# A nanobody against an HD domain-containing protein from Acidaminococcus

Target sequence: MDKLVLAYEVAKKFHEGQKDRAGKPYINHVKFVSDQVLPLGEEYALVGMLHDTLEDTAMDRGTLEQLFGKTVADAVALLTHDKKVPYLDYVRQIKESGNPYAIAVKKADLRNNMDLTRLPEVTEKDRERVEKYRKAYGILSEA

Starting binder, a nanobody (VHH) of 113 residues: QVQLQESGGGLVQPGGSLRLSCAASGTISSFDLVGWYRQAPGKERELVASIFRNRYPGYAESVEGRFTISRDNVKNTLYLQMNSLKPEDTAMYYCRDQFSRSWGQGTQVTVSS

Computed backbone of the complex, before any changes:
């Protein structure tokens, strides 16, 4: 059946109650990222839909692989940030993996997170965060 | 907190069948993404089958075609129909709810002549 519909429903349940920094349901961010990479292929869109499900939720990698396949599970695992690892080192790990699904999804994620026009009021903390994301985007864009 | 109780295990001959059940109680808002795991002596626990609500089942290659996972939404009960059992299916079988990270206590399945 349509695996993207399944991925959306799973992600929606895992992100239930979560809000983005603009106060909107977090599932909207996840769907936006998925839509941005969909032109590259269905597996890109699946990775985009599921990219935060391992980071802040109880879903294990085996279940993800069983439902969506190894390609999707591997990319989602790469996108999962171990908070003990400094953020830019985590981004370098994604770049060095060479995984096209993880790289494309992280770039789309960063583009959405750098959009300050989504915020009702921009603080200095927001600007500092965007500068970090700009550095991360640069890392992922290196030849 | 979800509490999970497995049942239906036992001793069966090769080629036989068993049906495992996992009853959920407690905090009912989770139990949507659930699965069966098994652990043979001296081995790591492995995922056997998973299902989202009562749709979209997934199976380990070693059991595909022989095992069927299903769920009763009314009773909040997860099932595993195991057919064509082989000695290598011998293990303690556990259910797990992914959203709550809850495990059951397990039910033993032994396949031997």
């Amino acid at each position: 059946m349509d695996k993207l519909v399944l991925a959306y429903e799973v992600a929606k349940k895992f992100h239930e109650g979560q809000k983005d920094r603009a106060g909107k349901p977090y599932i909207n961010h996840v769907k936006f990222v998925s839509d941005q990479v969909l032109p590259l292929g269905e597996e890109y869109a699946l990775v985009g839909m599921l990219h935060d499900t391992l980071e802040d939720t109880a879903m294990d990698r085996g279940t993800l692989e069983q439902l969506f396949g190894k390609t999707v599970a591997d990319a989602v695992a790469l996108l999962t940030h171990d908070k003990k690892v400094p953020y830019l080192d985590y981004v370098r790990q994604i770049k060095e993996s060479g995984n096209p699904y993880a790289i494309a999804v992280k770039k789309a994620d960063l583009r959405n997170n750098m959009d300050l026009t989504r915020l009702p009021e921009v603080t200095e903390k927001d600007r500092e965060r965007v500068e970090k994301y700009r550095k991360a985007y640069g890392i992922l864009s290196e030849a | 907190q979800v509490q999970l109780q497995e049942s239906g295990g036992g001793l069966v001959q090769p080629g036989g069948s068993l049906r495992l059940s996992c009853a959920a109680s407690g905090t009912i808002s989770s139990f949507d993404l659930v699965g069966w795991y098994r652990q043979a002596p001296g081995k790591e626990r492995e995922l056997v089958a998973s299902i989202f609500r009562n749709r979209y089942p997934g199976y380990a290659e070693s059991v595909e075609g022989r095992f069927t996972i299903s769920r009763d939404n009314v009773k909040n009960t997860l099932y595993l129909q195991m057919n064509s059992l082989k000695p290598e299916d011998t293990a303690m079988y556990y259910c797990r709810d992914q959203f709550s990270r809850s495990w059951g206590q397990g039910t033993q399945v032994t396949v031997s002549s």

Residues are numbered sequentially along each chain, without an antibody numbering scheme. Every structure and binding outcome here was computed, and none was measured.

The site comprised a helix near the target's N-terminus, including L6, E9, V10, K13 and F14, and a loop from T57 to D60 leading into a helix bearing T63, Q66 and L67. All three binder CDRs and part of the framework met this surface. Binder D32, R53 and R96 formed salt bridges with target K13, E9 and D60, respectively.

Each candidate was made from the best design so far, called the reference, and compared with it.

## 1. Y56F

Binder Y56, in CDR2, rested against target L6. Y56F left the predicted hold on the target about as it was, and the reference stood. Phenylalanine kept the contact, suggesting that the tyrosine hydroxyl contributed little.

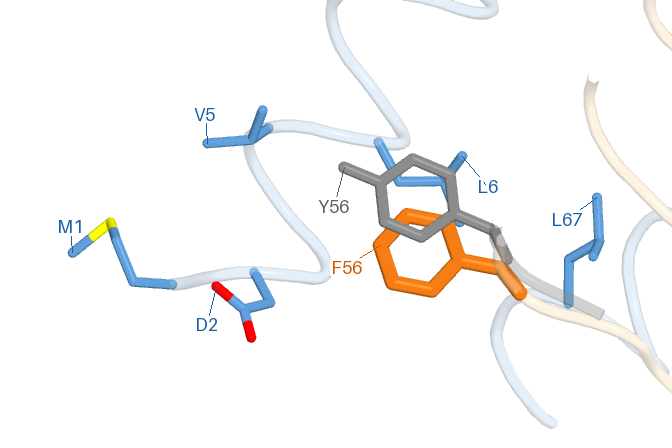
Y56F near target D2, V5 and L6, with the old side chain gray, the new one orange and target residues blue. Only one of the repeated predictions is pictured each time, with dashes for its possible hydrogen bonds; the text goes by what most predictions agree on, which may be fewer bonds.

## 2. G58D

Binder G58, in CDR2, grazed target Q66 and L67. With G58D, predicted affinity fell, and the edit was dropped. No binding geometry could be assigned reliably. A carboxylate beside leucine may have lost water without finding a compensating partner.

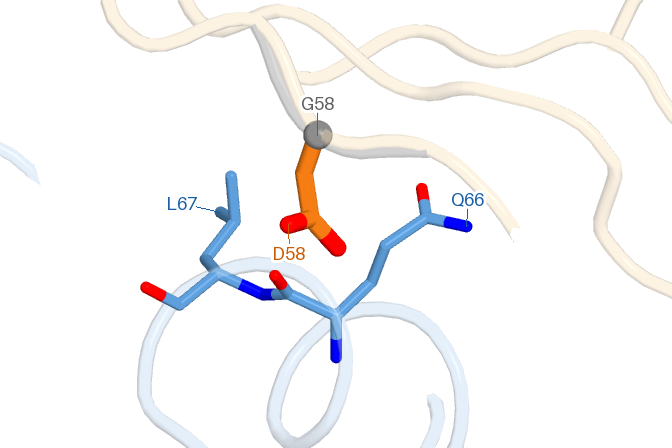
G58D laid onto the earlier design's pose, beside target Q66 and L67.

## 3. R101T

Binder R101, in CDR3, lay in slight contact with target T57 and A58. R101T weakened the modelled interaction and was not kept. The binder's placement became uncertain. Threonine may have been too short to reach the target loop, although so light an original contact hardly explained the loss.

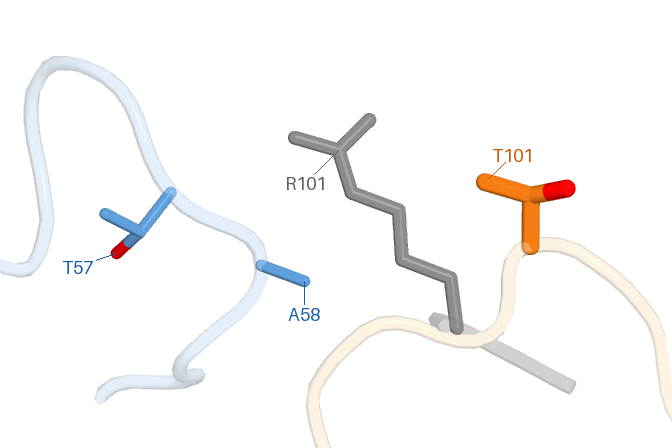
R101T laid onto the earlier design's pose, near target T57 and A58.

## 4. L33G

Binder L33, in CDR1, sat against target F14 and T63. As a result of L33G, predicted affinity was lost, and the leucine stayed. The candidate had no dependable pose. Removing the side chain probably left a gap between the two target helices.

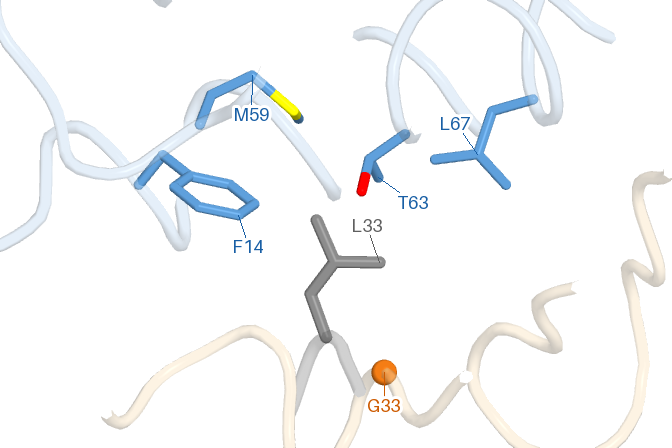
L33G among target F14, M59, T63 and L67.

## 5. F99Y

Binder F99, in CDR3, leaned on target K13 and F14. The effect of F99Y on computed binding was a reduction, so the reference was unchanged. The complex could not be modelled with confidence. The added hydroxyl may have been awkward to accommodate at a largely nonpolar contact.

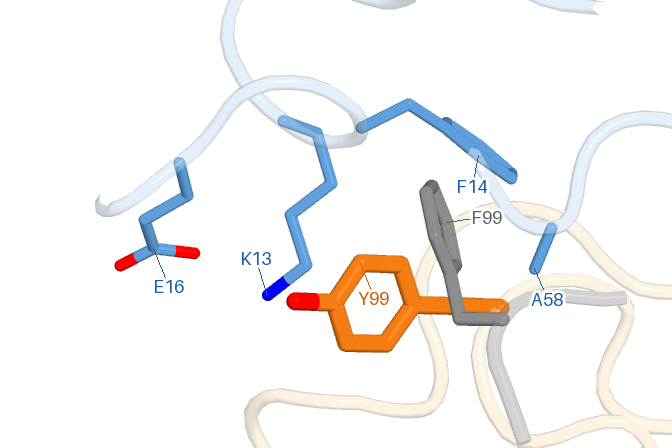
F99Y near target K13, F14, E16 and A58.

## 6. G58A

G58A added a methyl group where the binder's glycine skimmed target Q66 and L67. Predicted affinity increased, and this candidate became the reference. Alanine settled against both residues, while binder L33 gained contact with target L67. The methyl probably filled a small space without the cost of burying a charge.

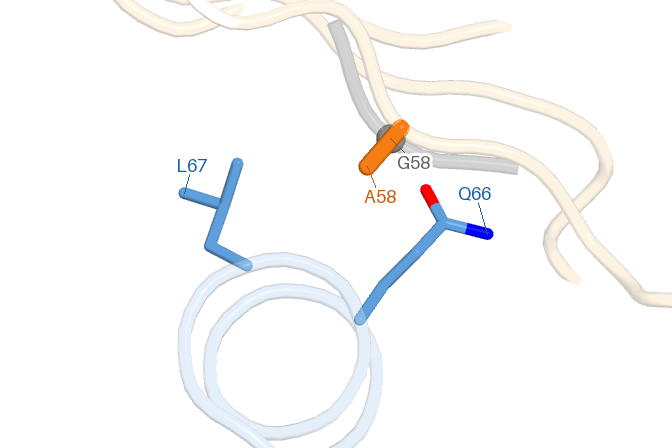
G58A beside target Q66 and L67.

## 7. Q98G

Binder Q98, in CDR3, hydrogen-bonded to the side chain and backbone of target D60, and both touched and hydrogen-bonded to target T63. Q98G left the predicted hold far looser and was discarded. No reliable pose emerged. Glycine removed an amide able to donate and accept hydrogen bonds, and may also have made the loop more flexible.

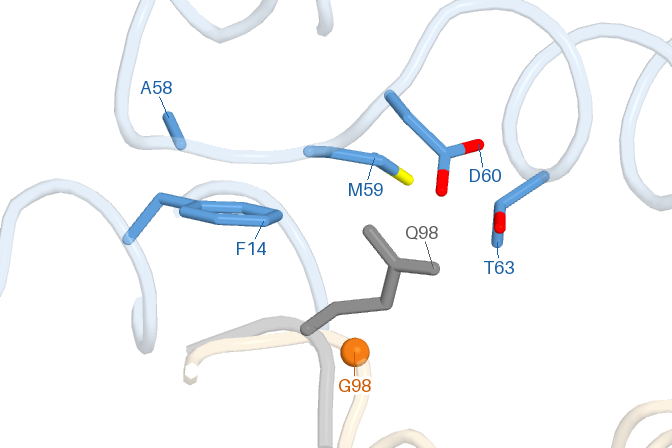
Q98G near target F14, A58, M59, D60 and T63.

## 8. Y56T

In the current reference, binder Y56 touched target D2 and L6. When the binder was modified by Y56T, predicted affinity held roughly steady, and tyrosine was retained. Threonine made no lasting target contact, and binder L33 lost target L67. However, neighbouring binder R55 now lay against target L6 and formed a salt bridge with E9, which may have compensated.

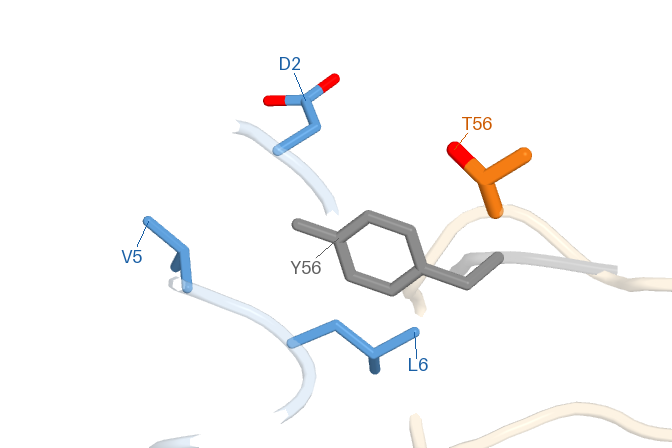
Y56T near target D2, V5 and L6.

## 9. F52Q

Binder F52, in CDR2, covered target L6, E9 and V10. F52Q left the computed strength of the interaction about the same and was not adopted. The pose changed, however: glutamine lay against target F32, D35 and Q36, hydrogen-bonding to the side chain and backbone of Q36. The tie therefore did not show that glutamine could replace the ring at the original site.

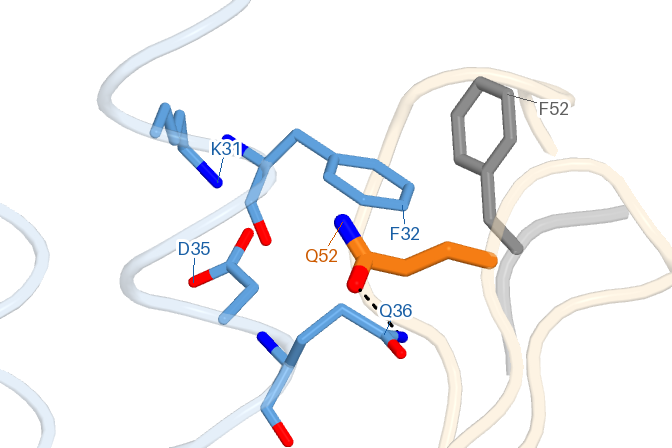
F52Q with the old binder laid onto the new pose, near target K31, F32, D35 and Q36.

## 10. A58V

Binder A58 fitted against target Q66 and L67. With A58V, a great deal of predicted affinity was lost, and alanine stayed. The model gave no trustworthy placement. Valine is also nonpolar, so its branched bulk was the likely problem in a space suited to a methyl group.

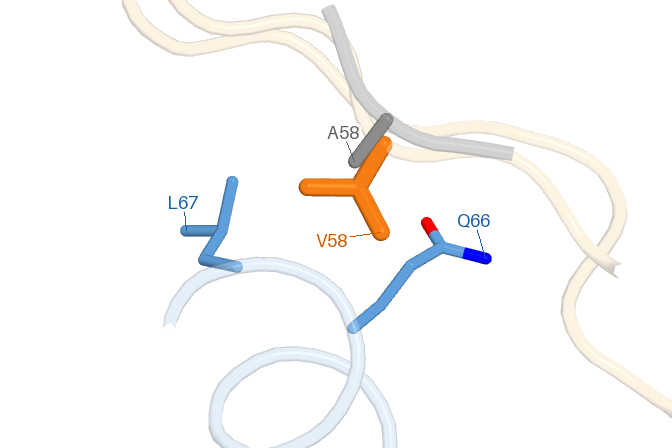
A58V laid onto the earlier design's pose, beside target Q66 and L67.

## 11. A58N

A58N put an amide in place of the same binder methyl, next to target Q66 and L67. The effect on predicted binding was a large reduction, and the edit was set aside. The pose was again uncertain. Charged, neutral polar and branched replacements had now all fared poorly, pointing to size as the main constraint.

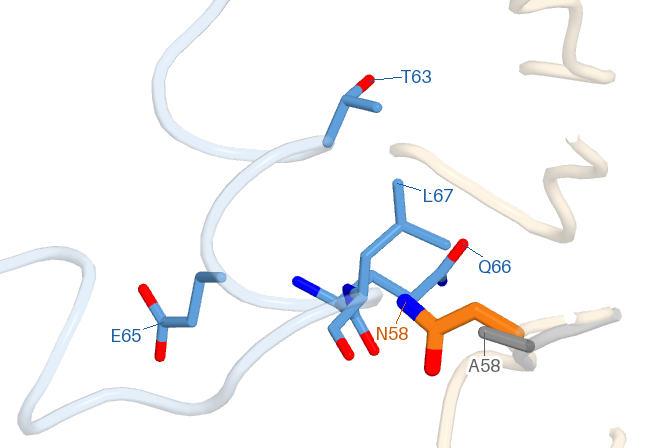
A58N laid onto the earlier design's pose, near target T63, E65, Q66 and L67.

## 12. I28S

Binder I28, in CDR1, had no persistent contact with the target. For I28S, predicted affinity roughly matched the reference, which remained in place. Serine made no lasting contact either, consistent with a position outside the interface.

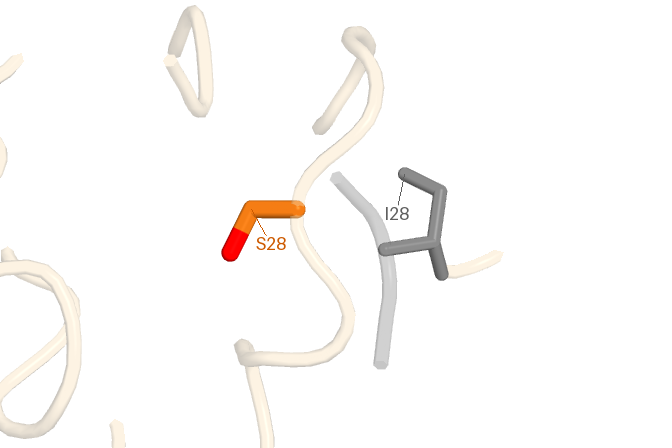
I28S with the old binder laid onto the new pose and no target residue close enough to be drawn.

## 13. S50K

Binder S50, in CDR2, hydrogen-bonded to target Q66 through both its backbone and its side chain. S50K left the modelled hold essentially as it was and was not carried forward.

Lysine lay along target T63 and Q66 and hydrogen-bonded to T63. Binder Q98 gained contact with target F14, and binder Q98 and R101 bonded to the backbone of target A58 and T57, respectively. Meanwhile, binder L33 lost target T63, and framework Y37 lost its hydrogen bonds to target D60 and T63. Gains and losses apparently balanced.

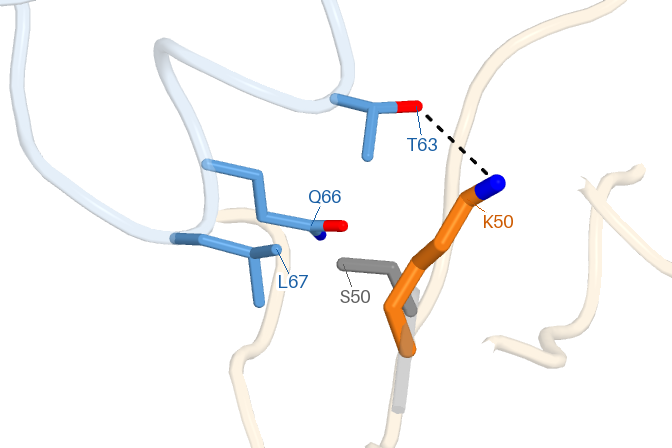
S50K near target T63, Q66 and L67.

## 14. L33F

Binder L33 now nestled among target F14, M59, T63 and L67. With L33F, predicted affinity fell sharply, and the reference stood. No convincing pose was found. The rigid ring probably crowded the pocket. Taken with the glycine result, this suggested a need for a nonpolar side chain of intermediate size.

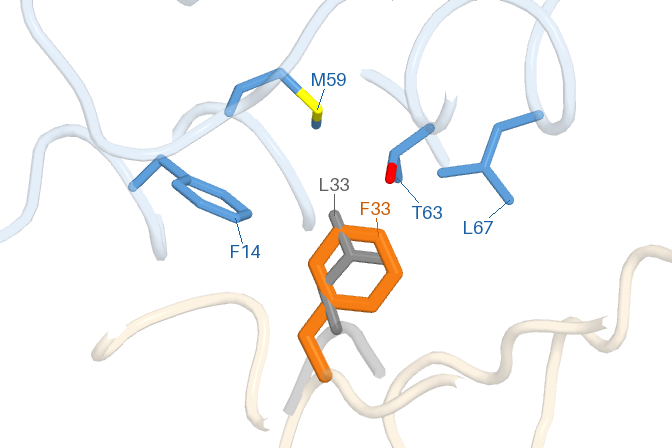
L33F among target F14, M59, T63 and L67.

## 15. Y56W

Y56W placed an indole where the binder's tyrosine met target D2 and L6. It greatly strengthened the predicted interaction, and the candidate became the reference.

Tryptophan lay against target V5 and L6, and binder R101 gained a hydrogen bond to the backbone of target A58. Binder Y37 lost its bonds to target D60 and T63, and binder Q98 lost its bond to the D60 backbone. The broader ring probably covered the valine and leucine together, which would explain why the smaller tyrosine, phenylalanine and threonine had fared alike.

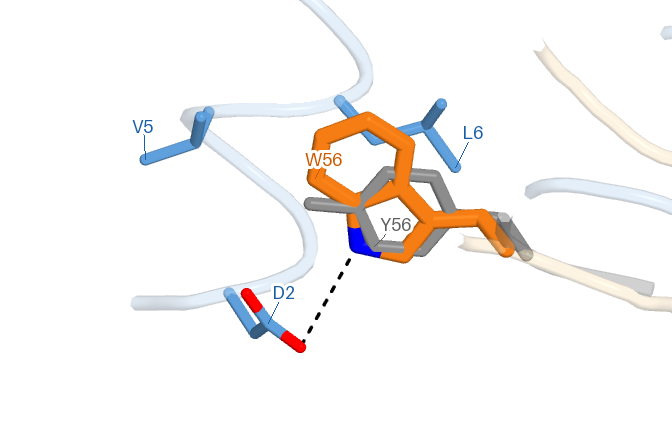
Y56W near target D2, V5 and L6.

## 16. F99M

Binder F99 still rested on target K13 and F14. As a result of F99M, predicted affinity was gained, and the edit joined G58A and Y56W in the reference. Methionine touched target F14 but not K13. Neighbouring binder Q98 also reached target F14 and hydrogen-bonded to the backbone of target A58. A flexible nonpolar chain may have let CDR3 settle more closely than either aromatic ring had.

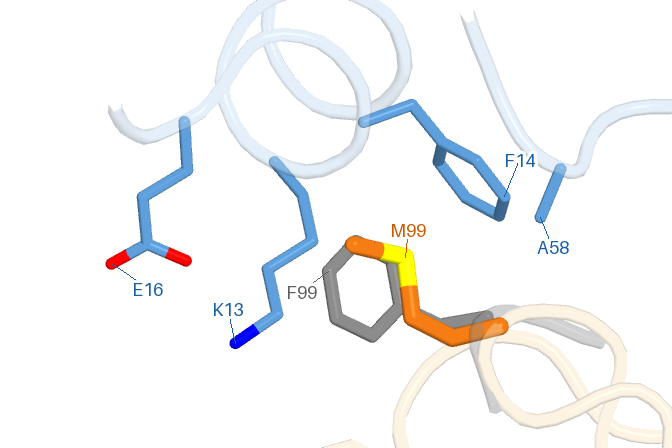
F99M near target K13, F14, E16 and A58.

## 17. M99S

Binder M99 lay against target F14. The effect of M99S on modelled binding was a reduction, so methionine was kept. Serine still touched F14, but its short polar side chain presumably buried less of the ring.

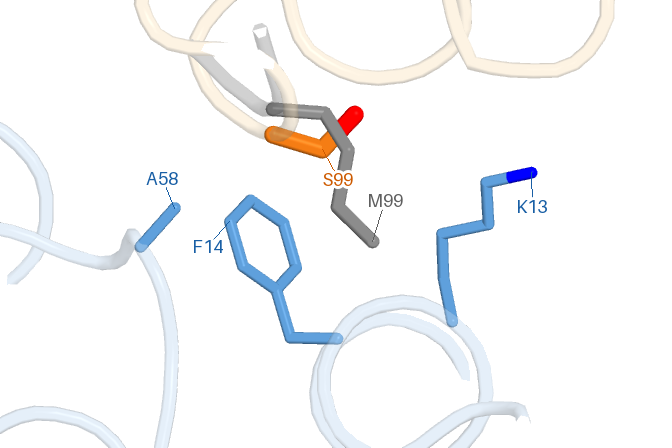
M99S near target K13, F14 and A58.

## 18. F52Y

F52Y added a hydroxyl to the binder ring that covered target L6, E9 and V10. Predicted affinity decreased greatly, and the reference was retained. Tyrosine touched the same residues, but binder R53 lost its salt bridge with target E9. The hydroxyl may have disturbed that pairing, though the retained contacts gave little hint of so large a loss.

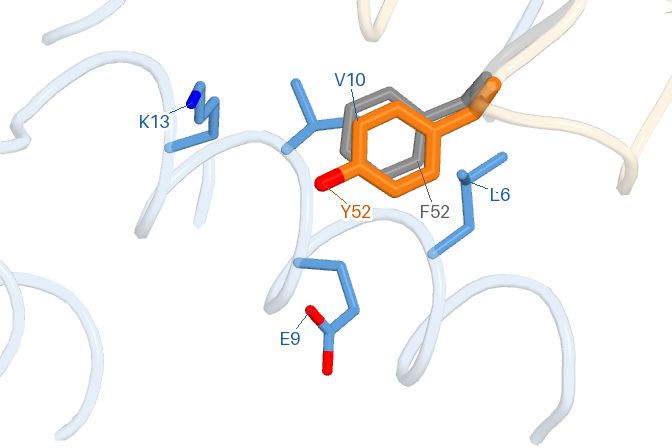
F52Y near target L6, E9, V10 and K13.

## The resulting design

The best design was that of candidate 16, carrying Y56W + G58A + F99M. It was predicted to bind far better than the starting nanobody, and its interface was modelled with confidence.

Final sequence: QVQLQESGGGLVQPGGSLRLSCAASGTISSFDLVGWYRQAPGKERELVASIFRNRWPAYAESVEGRFTISRDNVKNTLYLQMNSLKPEDTAMYYCRDQMSRSWGQGTQVTVSS

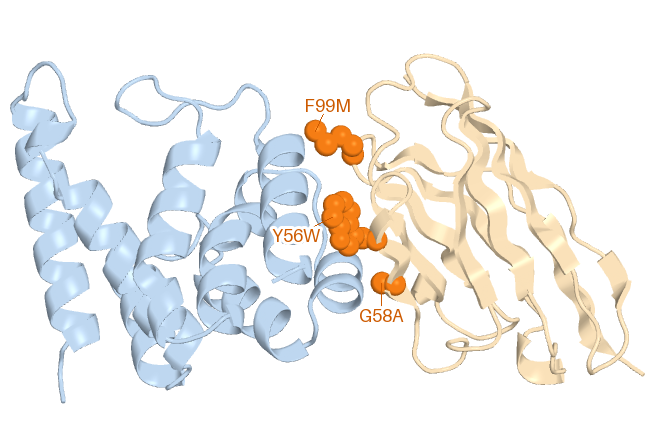
The whole final complex, with the target pale blue, the binder pale orange and side chains that differ from the start as orange spheres.

## What the target wants from a binder

The predictions favored nonpolar side chains closely matched to the available space. At binder position 56, this meant a broad tryptophan over target V5 and L6. At 58, it meant only an alanine against target Q66 and L67. Leucine at 33 suited the pocket formed by target F14, M59, T63 and L67, flexible methionine at 99 suited target F14, and phenylalanine at 52 suited target L6, E9 and V10.

Among the polar contacts, the predictions favored keeping binder Q98 for hydrogen bonds to target D60 and T63, and binder R101 beside the backbone of target T57 and A58. The salt bridges from binder D32, R53 and R96 were present in the final model but were never tested by direct edits. Binder positions 28 and 50 each tolerated the one substitution tried.

The predictions disfavored anything larger than alanine at binder position 58, glycine at 33 or 98, phenylalanine at 33, tyrosine at 52 or 99, serine at 99 and threonine at 101.